The surface that this binder covered, on a DUF4259 domain-containing protein from Flavobacteriales, was made of short pieces of helix and the loops beside them. It offered a cluster of aromatic side chains edged with polar ones, a leucine between an arginine and a lysine, and a stretch carrying an aspartate, a threonine and an isoleucine.

The target's sequence was: MGAWGYKNFENDTAADWFAELKESPDKELVIPYLTKILDEDDFIDDEESFITLAILEALSGRLKLISTDYILPQLESLDTILLAQMVIKASKKILFFKEHSEVRELWEESDEYHQWFNYQVSLIMKLDNFYSNYNFVDEENNDPVIEEEWTKYIKTNFS

The starting minibinder, 64 residues long, was: PTEAEIEAVGREAEAAIANPQTRPLYEVVSKILNLIDLAEDAESEEALESILDRVYAELQRRNQ

Structure prediction before any mutation:
Amino acid sequence: MGAWGYKNFENDTAADWFAELKESPDKELVIPYLTKILDEDDFIDDEESFITLAILEALSGRLKLISTDYILPQLESLDTILLAQMVIKASKKILFFKEHSEVRELWEESDEYHQWFNYQVSLIMKLDNFYSNYNFVDEENNDPVIEEEWTKYIKTNFS
Amino acid sequence: PTEAEIEAVGREAEAAIANPQTRPLYEVVSKILNLIDLAEDAESEEALESILDRVYAELQRRNQ
Repeated sequence: MGAWGYKNFENDTAADWFAELKESPDKELVIPYLTKILDEDDFIDDEESFITLAILEALSGRLKLISTDYILPQLESLDTILLAQMVIKASKKILFFKEHSEVRELWEESDEYHQWFNYQVSLIMKLDNFYSNYNFVDEENNDPVIEEEWTKYIKTNFS
Repeated sequence: PTEAEIEAVGREAEAAIANPQTRPLYEVVSKILNLIDLAEDAESEEALESILDRVYAELQRRNQ
């Protein structure tokens, strides 16, 4: 799988993507990966997932919620709040769209599966908490099955 | 960003902190982060980060 650790920039796909983004910051290097995950109803490919999770980490760094070298740059004509909403939804789908997420299936074969999974959960929780007093428009667009699994996981493992 | 732009976003941040609605705090965060990206010297970056710290402190207070 081309990864040397469970964090979101410890793989070649994310590192190569970030190098391209830093050279030419453009929302077209970000949004299409997220919409592909959000629109998929059958099978989520690993490339879009590695990049979506890289966006999750880089945005968390931009908002200063974590310390990281991989800080998402300013993207012209892209609302950071809208981006956060999309990243949260897409990341939850990667983790909880059971049997349909290729990157999750790859990590389930690893001794580091639980570290990987909970690392992503911790990033999503930080974004959710940061925006806890913001009412995202169109919350009915959330997948109720995925949101139920998320809520159940948080209550079981982080309460 | 110019000194005037930094002062303007500082006033906007103070207005957001005084506003009982929380949405302006999130909006000013985005503006401050964008100005930090444009900062060309440590003094400007440090001033902007100080403003951001105050906004984050107020968001944390409201989240409690």

All structures and changes in binding described here were computed from modelled interfaces, and none was measured.

The binder met the target with its second and third helices. On the second, T22, R23, Y26 and V29 faced the target's aromatic cluster (F130, Y131 and Y134) and neighbouring N133, while L33, N34 and D37 gathered around target R62. On the third, E49 and L52 met target K64, Y56 and L59 rested on target F130, and N63 reached target N129 and N133. Each step made one or two replacements in the baseline, the best design up to that point.

The first step was S to D at position 30, in the second helix, where the serine only grazed target T80. Relative to the starting design, the variant was predicted to bind better, and it became the baseline. The aspartate formed a hydrogen bond with T80. That bond plausibly outweighed two costs: the like charge of target D79 lay close by, and binder Y26 stopped packing against target N133.

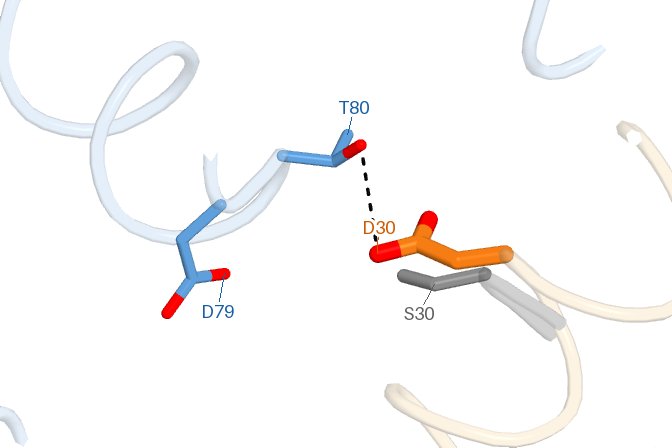
S to D at position 30 is shown with target D79 and T80, the old side chain in gray, the new one in orange and the target's residues in blue. These views use one predicted model apiece and draw its polar contacts as dashes; the text follows the consensus of the predictions, so the two can differ.

The next step paired N to Q at position 34 with I to S at position 36, both in the second helix. The asparagine had hydrogen-bonded to target R62 and rested against Q74, while the isoleucine had brushed target K64. Under these replacements the modelled interface became stronger, and both were carried forward. The glutamine kept only the contact with Q74, the serine made no lasting contact, and binder E49 lost its salt bridge to target K64. The contacts therefore did not explain the gain, and neither replacement could be credited alone.

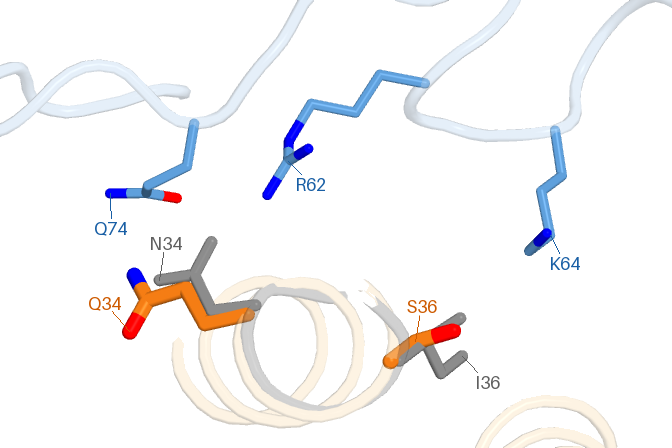
N to Q at position 34 and I to S at position 36 are shown with target R62, K64 and Q74.

Then came Y to H at position 26 with D to T at position 30. The tyrosine had lain against the target's aromatic cluster and hydrogen-bonded to the backbone of F130 and N133, and the aspartate had bonded to target T80. The pair was predicted to be highly detrimental to binding and was set aside. The variant could not be placed on the target with confidence. A smaller, more polar ring may have suited the cluster poorly, though losing the aspartate could also have mattered.

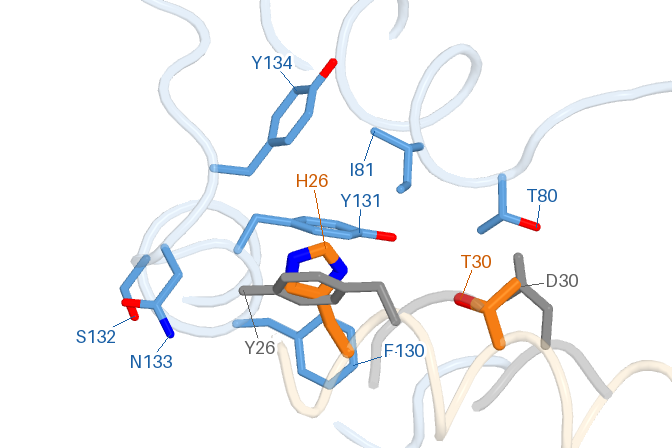
Y to H at position 26 and D to T at position 30 are shown with target T80, I81 and F130 through Y134.

Another step combined D to P at position 37 with Y to F at position 56. The aspartate had formed a salt bridge with target R62, and the tyrosine had touched target F130 while bonding to the backbone of L63. There was reason to expect much weaker binding, so the baseline stood. Proline held no stable contact with the target, and phenylalanine lay against K64 and F130 without the hydroxyl needed for the backbone bond. Binder T22 and L59 gained hydrogen bonds to target N133, apparently too little compensation. Proline, which lacks a backbone amide hydrogen, may also have disturbed the second helix.

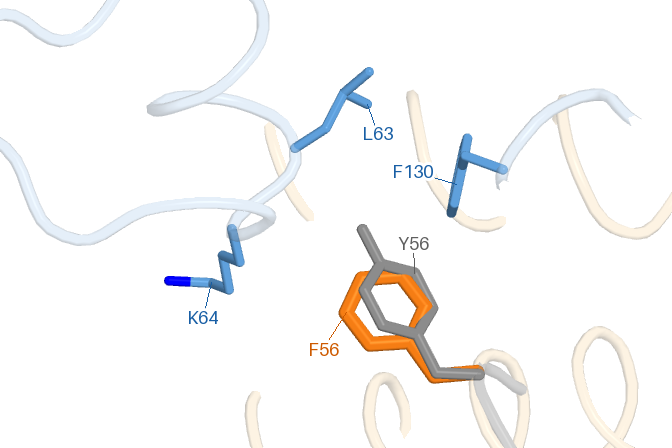
Y to F at position 56 is shown with target L63, K64 and F130.

R to V at position 23 was tried with R to E at position 62, in the third helix. Binder R23 had leaned on target Y134 and hydrogen-bonded to it, whereas the binder's own R62 had scarcely reached target N133. Relative to the baseline, predicted binding was far worse, and neither replacement was kept. No reliable arrangement of the complex emerged. Valine is short and has no side-chain hydrogen bond donor, so a lost hold on Y134 was one possible cause.

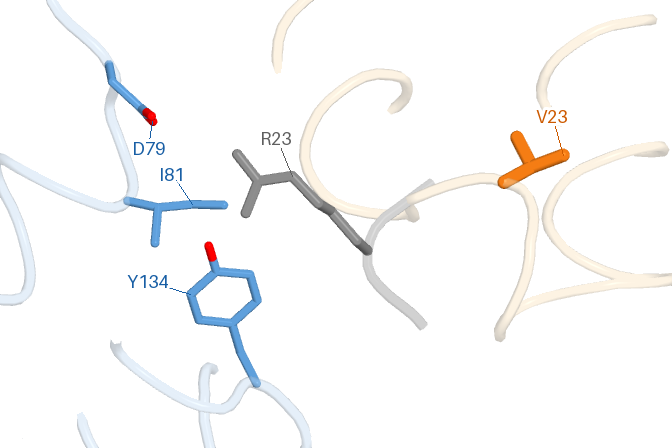
R to V at position 23 is laid onto the baseline's pose, with target D79, I81 and Y134.

The following step made L to Y at position 33 and R to L at position 62. Binder L33 had nestled against target R62 and L63, and the replaced arginine had only skimmed target N133. The computed interface became much weaker, and the baseline was unchanged. With the binder's placement uncertain, no new contacts could be read. Tyrosine may have been too bulky for the leucine's space, but its effect could not be separated from that of the other replacement.

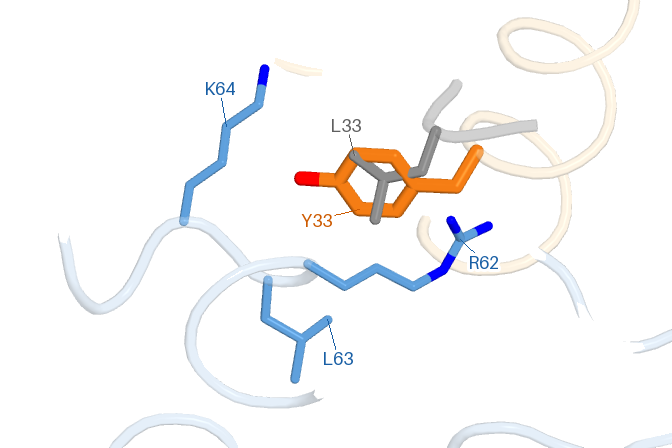
L to Y at position 33 is shown with target R62, L63 and K64.

Next were D to F at position 30 and L to N at position 33, where the old residues had contacted target T80 and target R62 and L63, respectively. Applied to this binder, they were predicted to be very harmful to binding and were dropped. The model found no convincing fit. Phenylalanine could not reproduce the aspartate's hydrogen bond, and asparagine offered less nonpolar surface than leucine, so either might have been responsible.

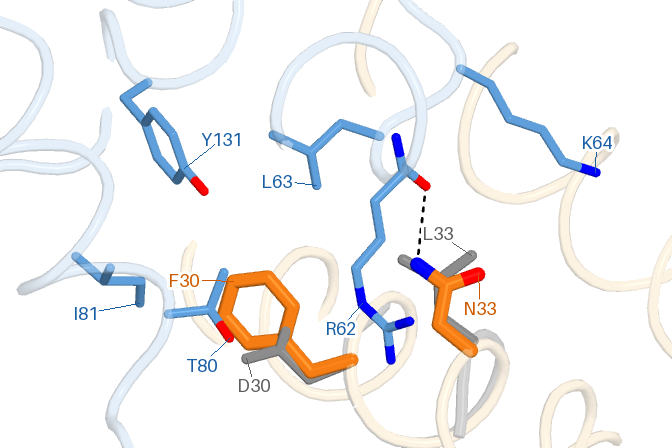
D to F at position 30 and L to N at position 33 are shown with target R62, L63, K64, T80, I81 and Y131.

R to L at position 23 and D to L at position 30 replaced the side chains that had hydrogen-bonded to target Y134 and T80. Binding was expected to be far weaker, and the baseline remained. The modelled complex was too uncertain to interpret. Since a leucine side chain can form neither bond, this part of the interface probably needed polar partners more than added hydrophobic surface.

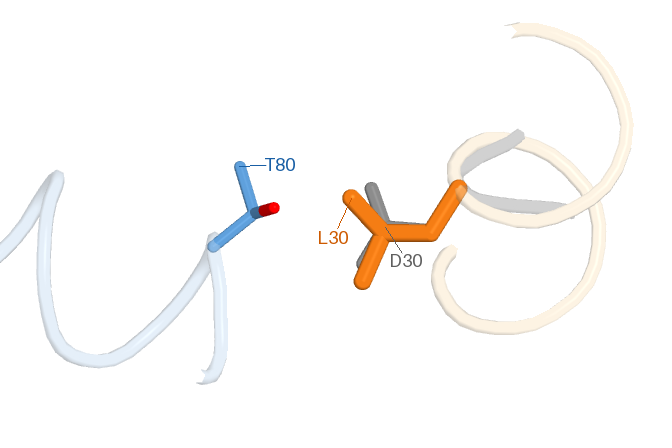
D to L at position 30 is laid onto the baseline's pose, with target T80.

A further step joined L to K at position 33 with Y to R at position 56. Both old residues had contacted target L63, with the leucine also against target R62 and the tyrosine against F130. The variant was predicted to bind far worse than the baseline and was not retained. It had no dependable docked structure. Two new positive charges near the target's R62 and K64 may have been repelled, adding to any loss of packing.

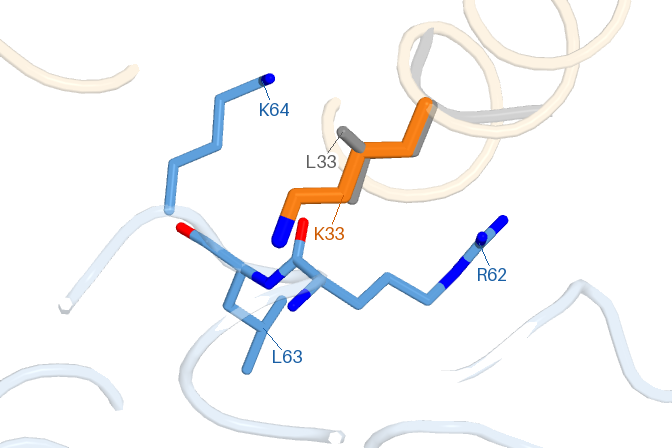
L to K at position 33 is laid onto the baseline's pose, with target R62, L63 and K64.

T to P at position 22 was then combined with Q to N at position 34, which restored the starting residue there. The threonine had touched target N133, and the glutamine target Q74. Under these replacements the predicted interface grew stronger, and the variant became the baseline. Proline lay against both N133 and Y134, asparagine recovered its hydrogen bond to target R62, and the backbone of binder L59 bonded to target N133. Either replacement could have supplied the gain. Proline is generally easier to accommodate near the start of a helix, as here, than deep within one.

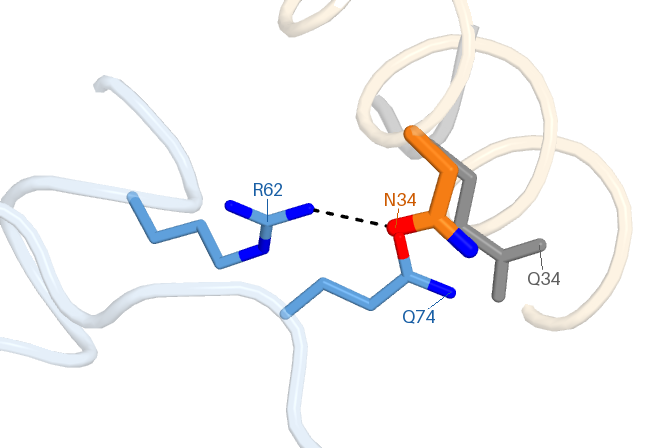
Q to N at position 34 is shown with target R62 and Q74.

From this baseline came P to N at position 22 and Y to A at position 26. The proline had covered target N133 and Y134, while the tyrosine, besides its bonds to the target backbone, had packed against I81, N133 and the aromatic cluster. The pair was predicted to be strongly detrimental and was discarded. Asparagine bonded to the backbone of target S132, but alanine reached only Y131 and Y134, and binder L59 lost its hydrogen bond. Removing the large ring probably left the cluster poorly covered, although the proline's loss may have contributed.

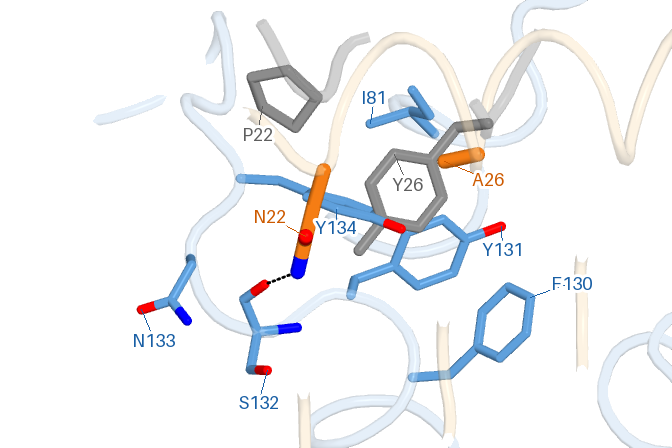
Y to A at position 26 and P to N at position 22 are shown with target I81 and F130 through Y134.

The next step made R to N at position 23 and Y to F at position 26. In this baseline the arginine had a salt bridge to target D79 and contacts with I81 and Y134, next to the tyrosine on the aromatic cluster. There was reason to expect about the same binding, and the baseline was kept. Phenylalanine still covered the cluster and N133, though without the tyrosine's backbone bonds, and asparagine touched target Y134 and N135, bonding to the latter's backbone. Binder Y56 gained packing against target L63, while binder L59 lost its hydrogen bond. This suggested that the ring at position 26 mattered more than its hydroxyl, unless the new contacts masked a loss.

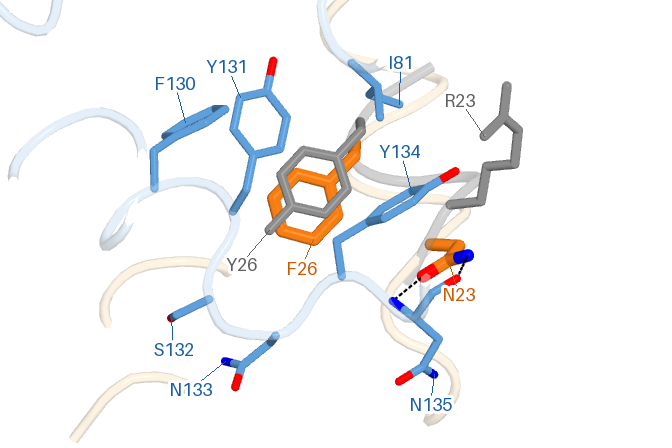
Y to F at position 26 and R to N at position 23 are shown with target I81 and F130 through N135.

N to M at position 63 was tried alone, at the end of the third helix, where the asparagine now hydrogen-bonded to target S132. Predicted binding was about equal to that of the baseline, which stayed in place. Methionine rested against target N129 instead, so a polar contact at the rim seemed exchangeable for a packing one.

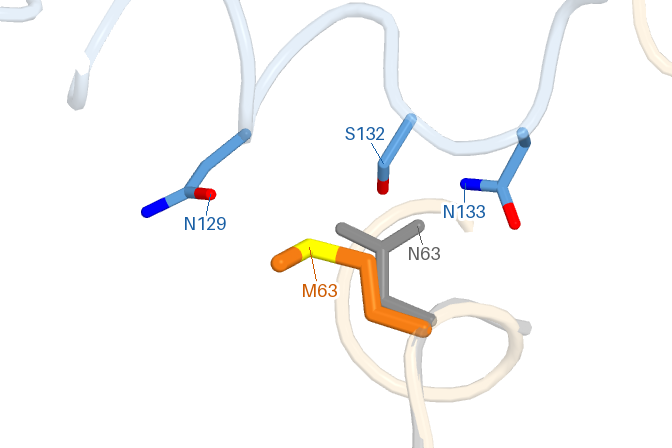
N to M at position 63 is shown with target N129, S132 and N133.

L to H at position 33 was also made singly, replacing the leucine that lay against target R62 and L63. The modelled interface became much weaker, and leucine stayed. Histidine kept both contacts, reached target K64 and bonded to the backbone of target R62, so the contacts alone did not explain the result. A rigid, polar ring may have fitted less well, or cost more to remove from water than its hydrogen bond repaid.

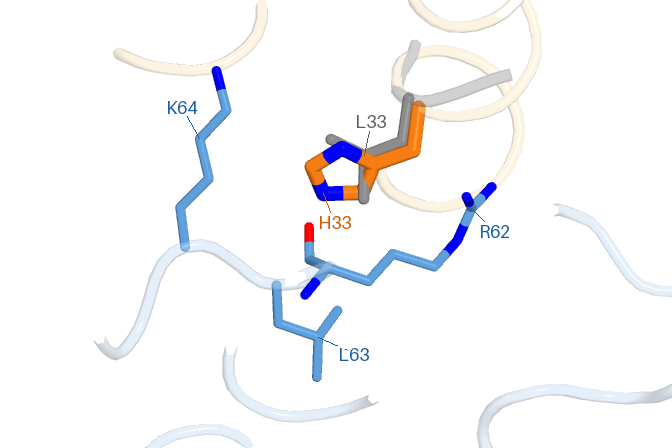
L to H at position 33 is shown with target R62, L63 and K64.

P to T at position 22 accompanied L to F at position 33. The proline had touched target N133 and Y134, and the leucine target R62 and L63. These replacements were predicted to be severely detrimental and were not adopted. Threonine touched only N133, while phenylalanine added target K64 to the leucine's partners. Binder V29 lost contact with target F130, and binder L59 lost its hydrogen bond. The ring may have nudged the helix aside, hinting that position 33 needed the shape of leucine as well as its hydrophobicity, though the proline was lost too.

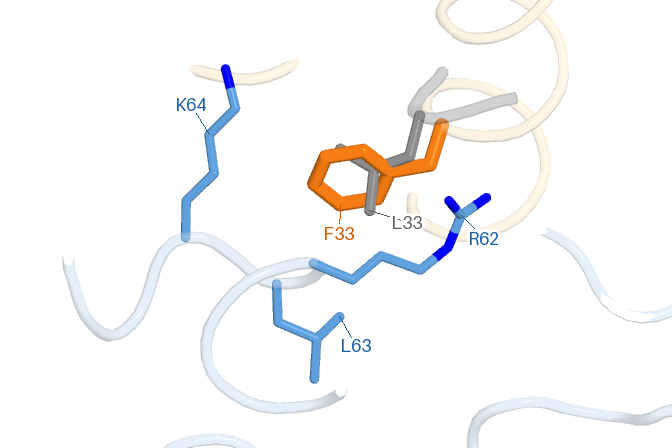
L to F at position 33 is shown with target R62, L63 and K64.

D to E at position 30 was paired with R to W at position 62. The aspartate had packed against target T80 and hydrogen-bonded to it, while the arginine had made only glancing contact with target N133. Much weaker binding was expected, and the baseline held. No trustworthy placement was obtained. Glutamate kept the charge but may have been too long for the bond to T80, or the bulky tryptophan may have interfered at the rim.

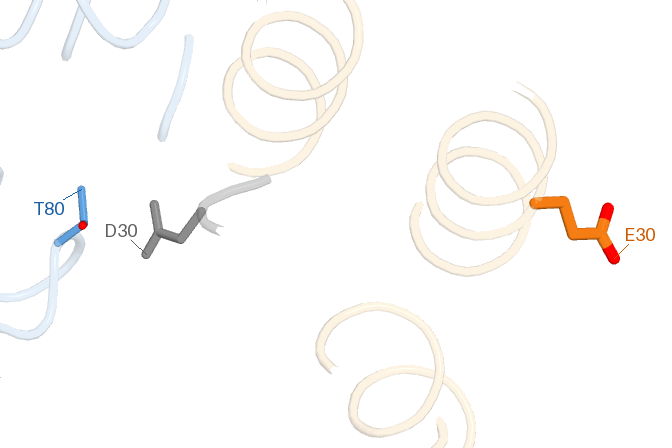
D to E at position 30 is laid onto the baseline's pose, with target T80.

The best design overall carried T to P at position 22, S to D at position 30 and I to S at position 36. It had a confidently modelled interface and was predicted to bind far better than the start.

Its sequence was: PTEAEIEAVGREAEAAIANPQPRPLYEVVDKILNLSDLAEDAESEEALESILDRVYAELQRRNQ

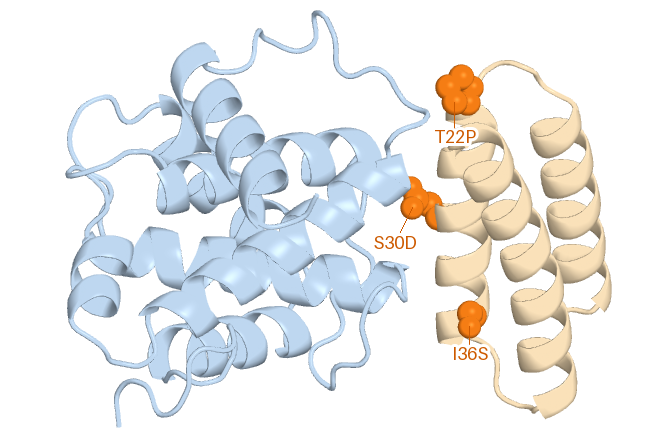
The whole final complex is shown with the target in pale blue, the binder in pale orange and the side chains that differ from the start as orange spheres.

Against this target, the predictions favored a binder with a large aromatic ring at position 26, covering target F130, Y131 and Y134, and a leucine at position 33, against target R62 and L63. They also favored aspartate at position 30 to bond with target T80, and a hydrogen-bonding side chain at position 23 near target Y134. Proline at 22, asparagine at 34, aspartate at 37 and tyrosine at 56 belonged to the preferred interface too, though each was varied only alongside another replacement. Position 63 accepted either asparagine or methionine. The predictions argued most directly against histidine at 33. With the caution owed to paired replacements, they also argued against other rings or polar residues there, alanine or histidine at 26, aliphatic residues at 23, giving up the aspartate at 30, proline at 37, and new positive charge facing the target's R62 and K64.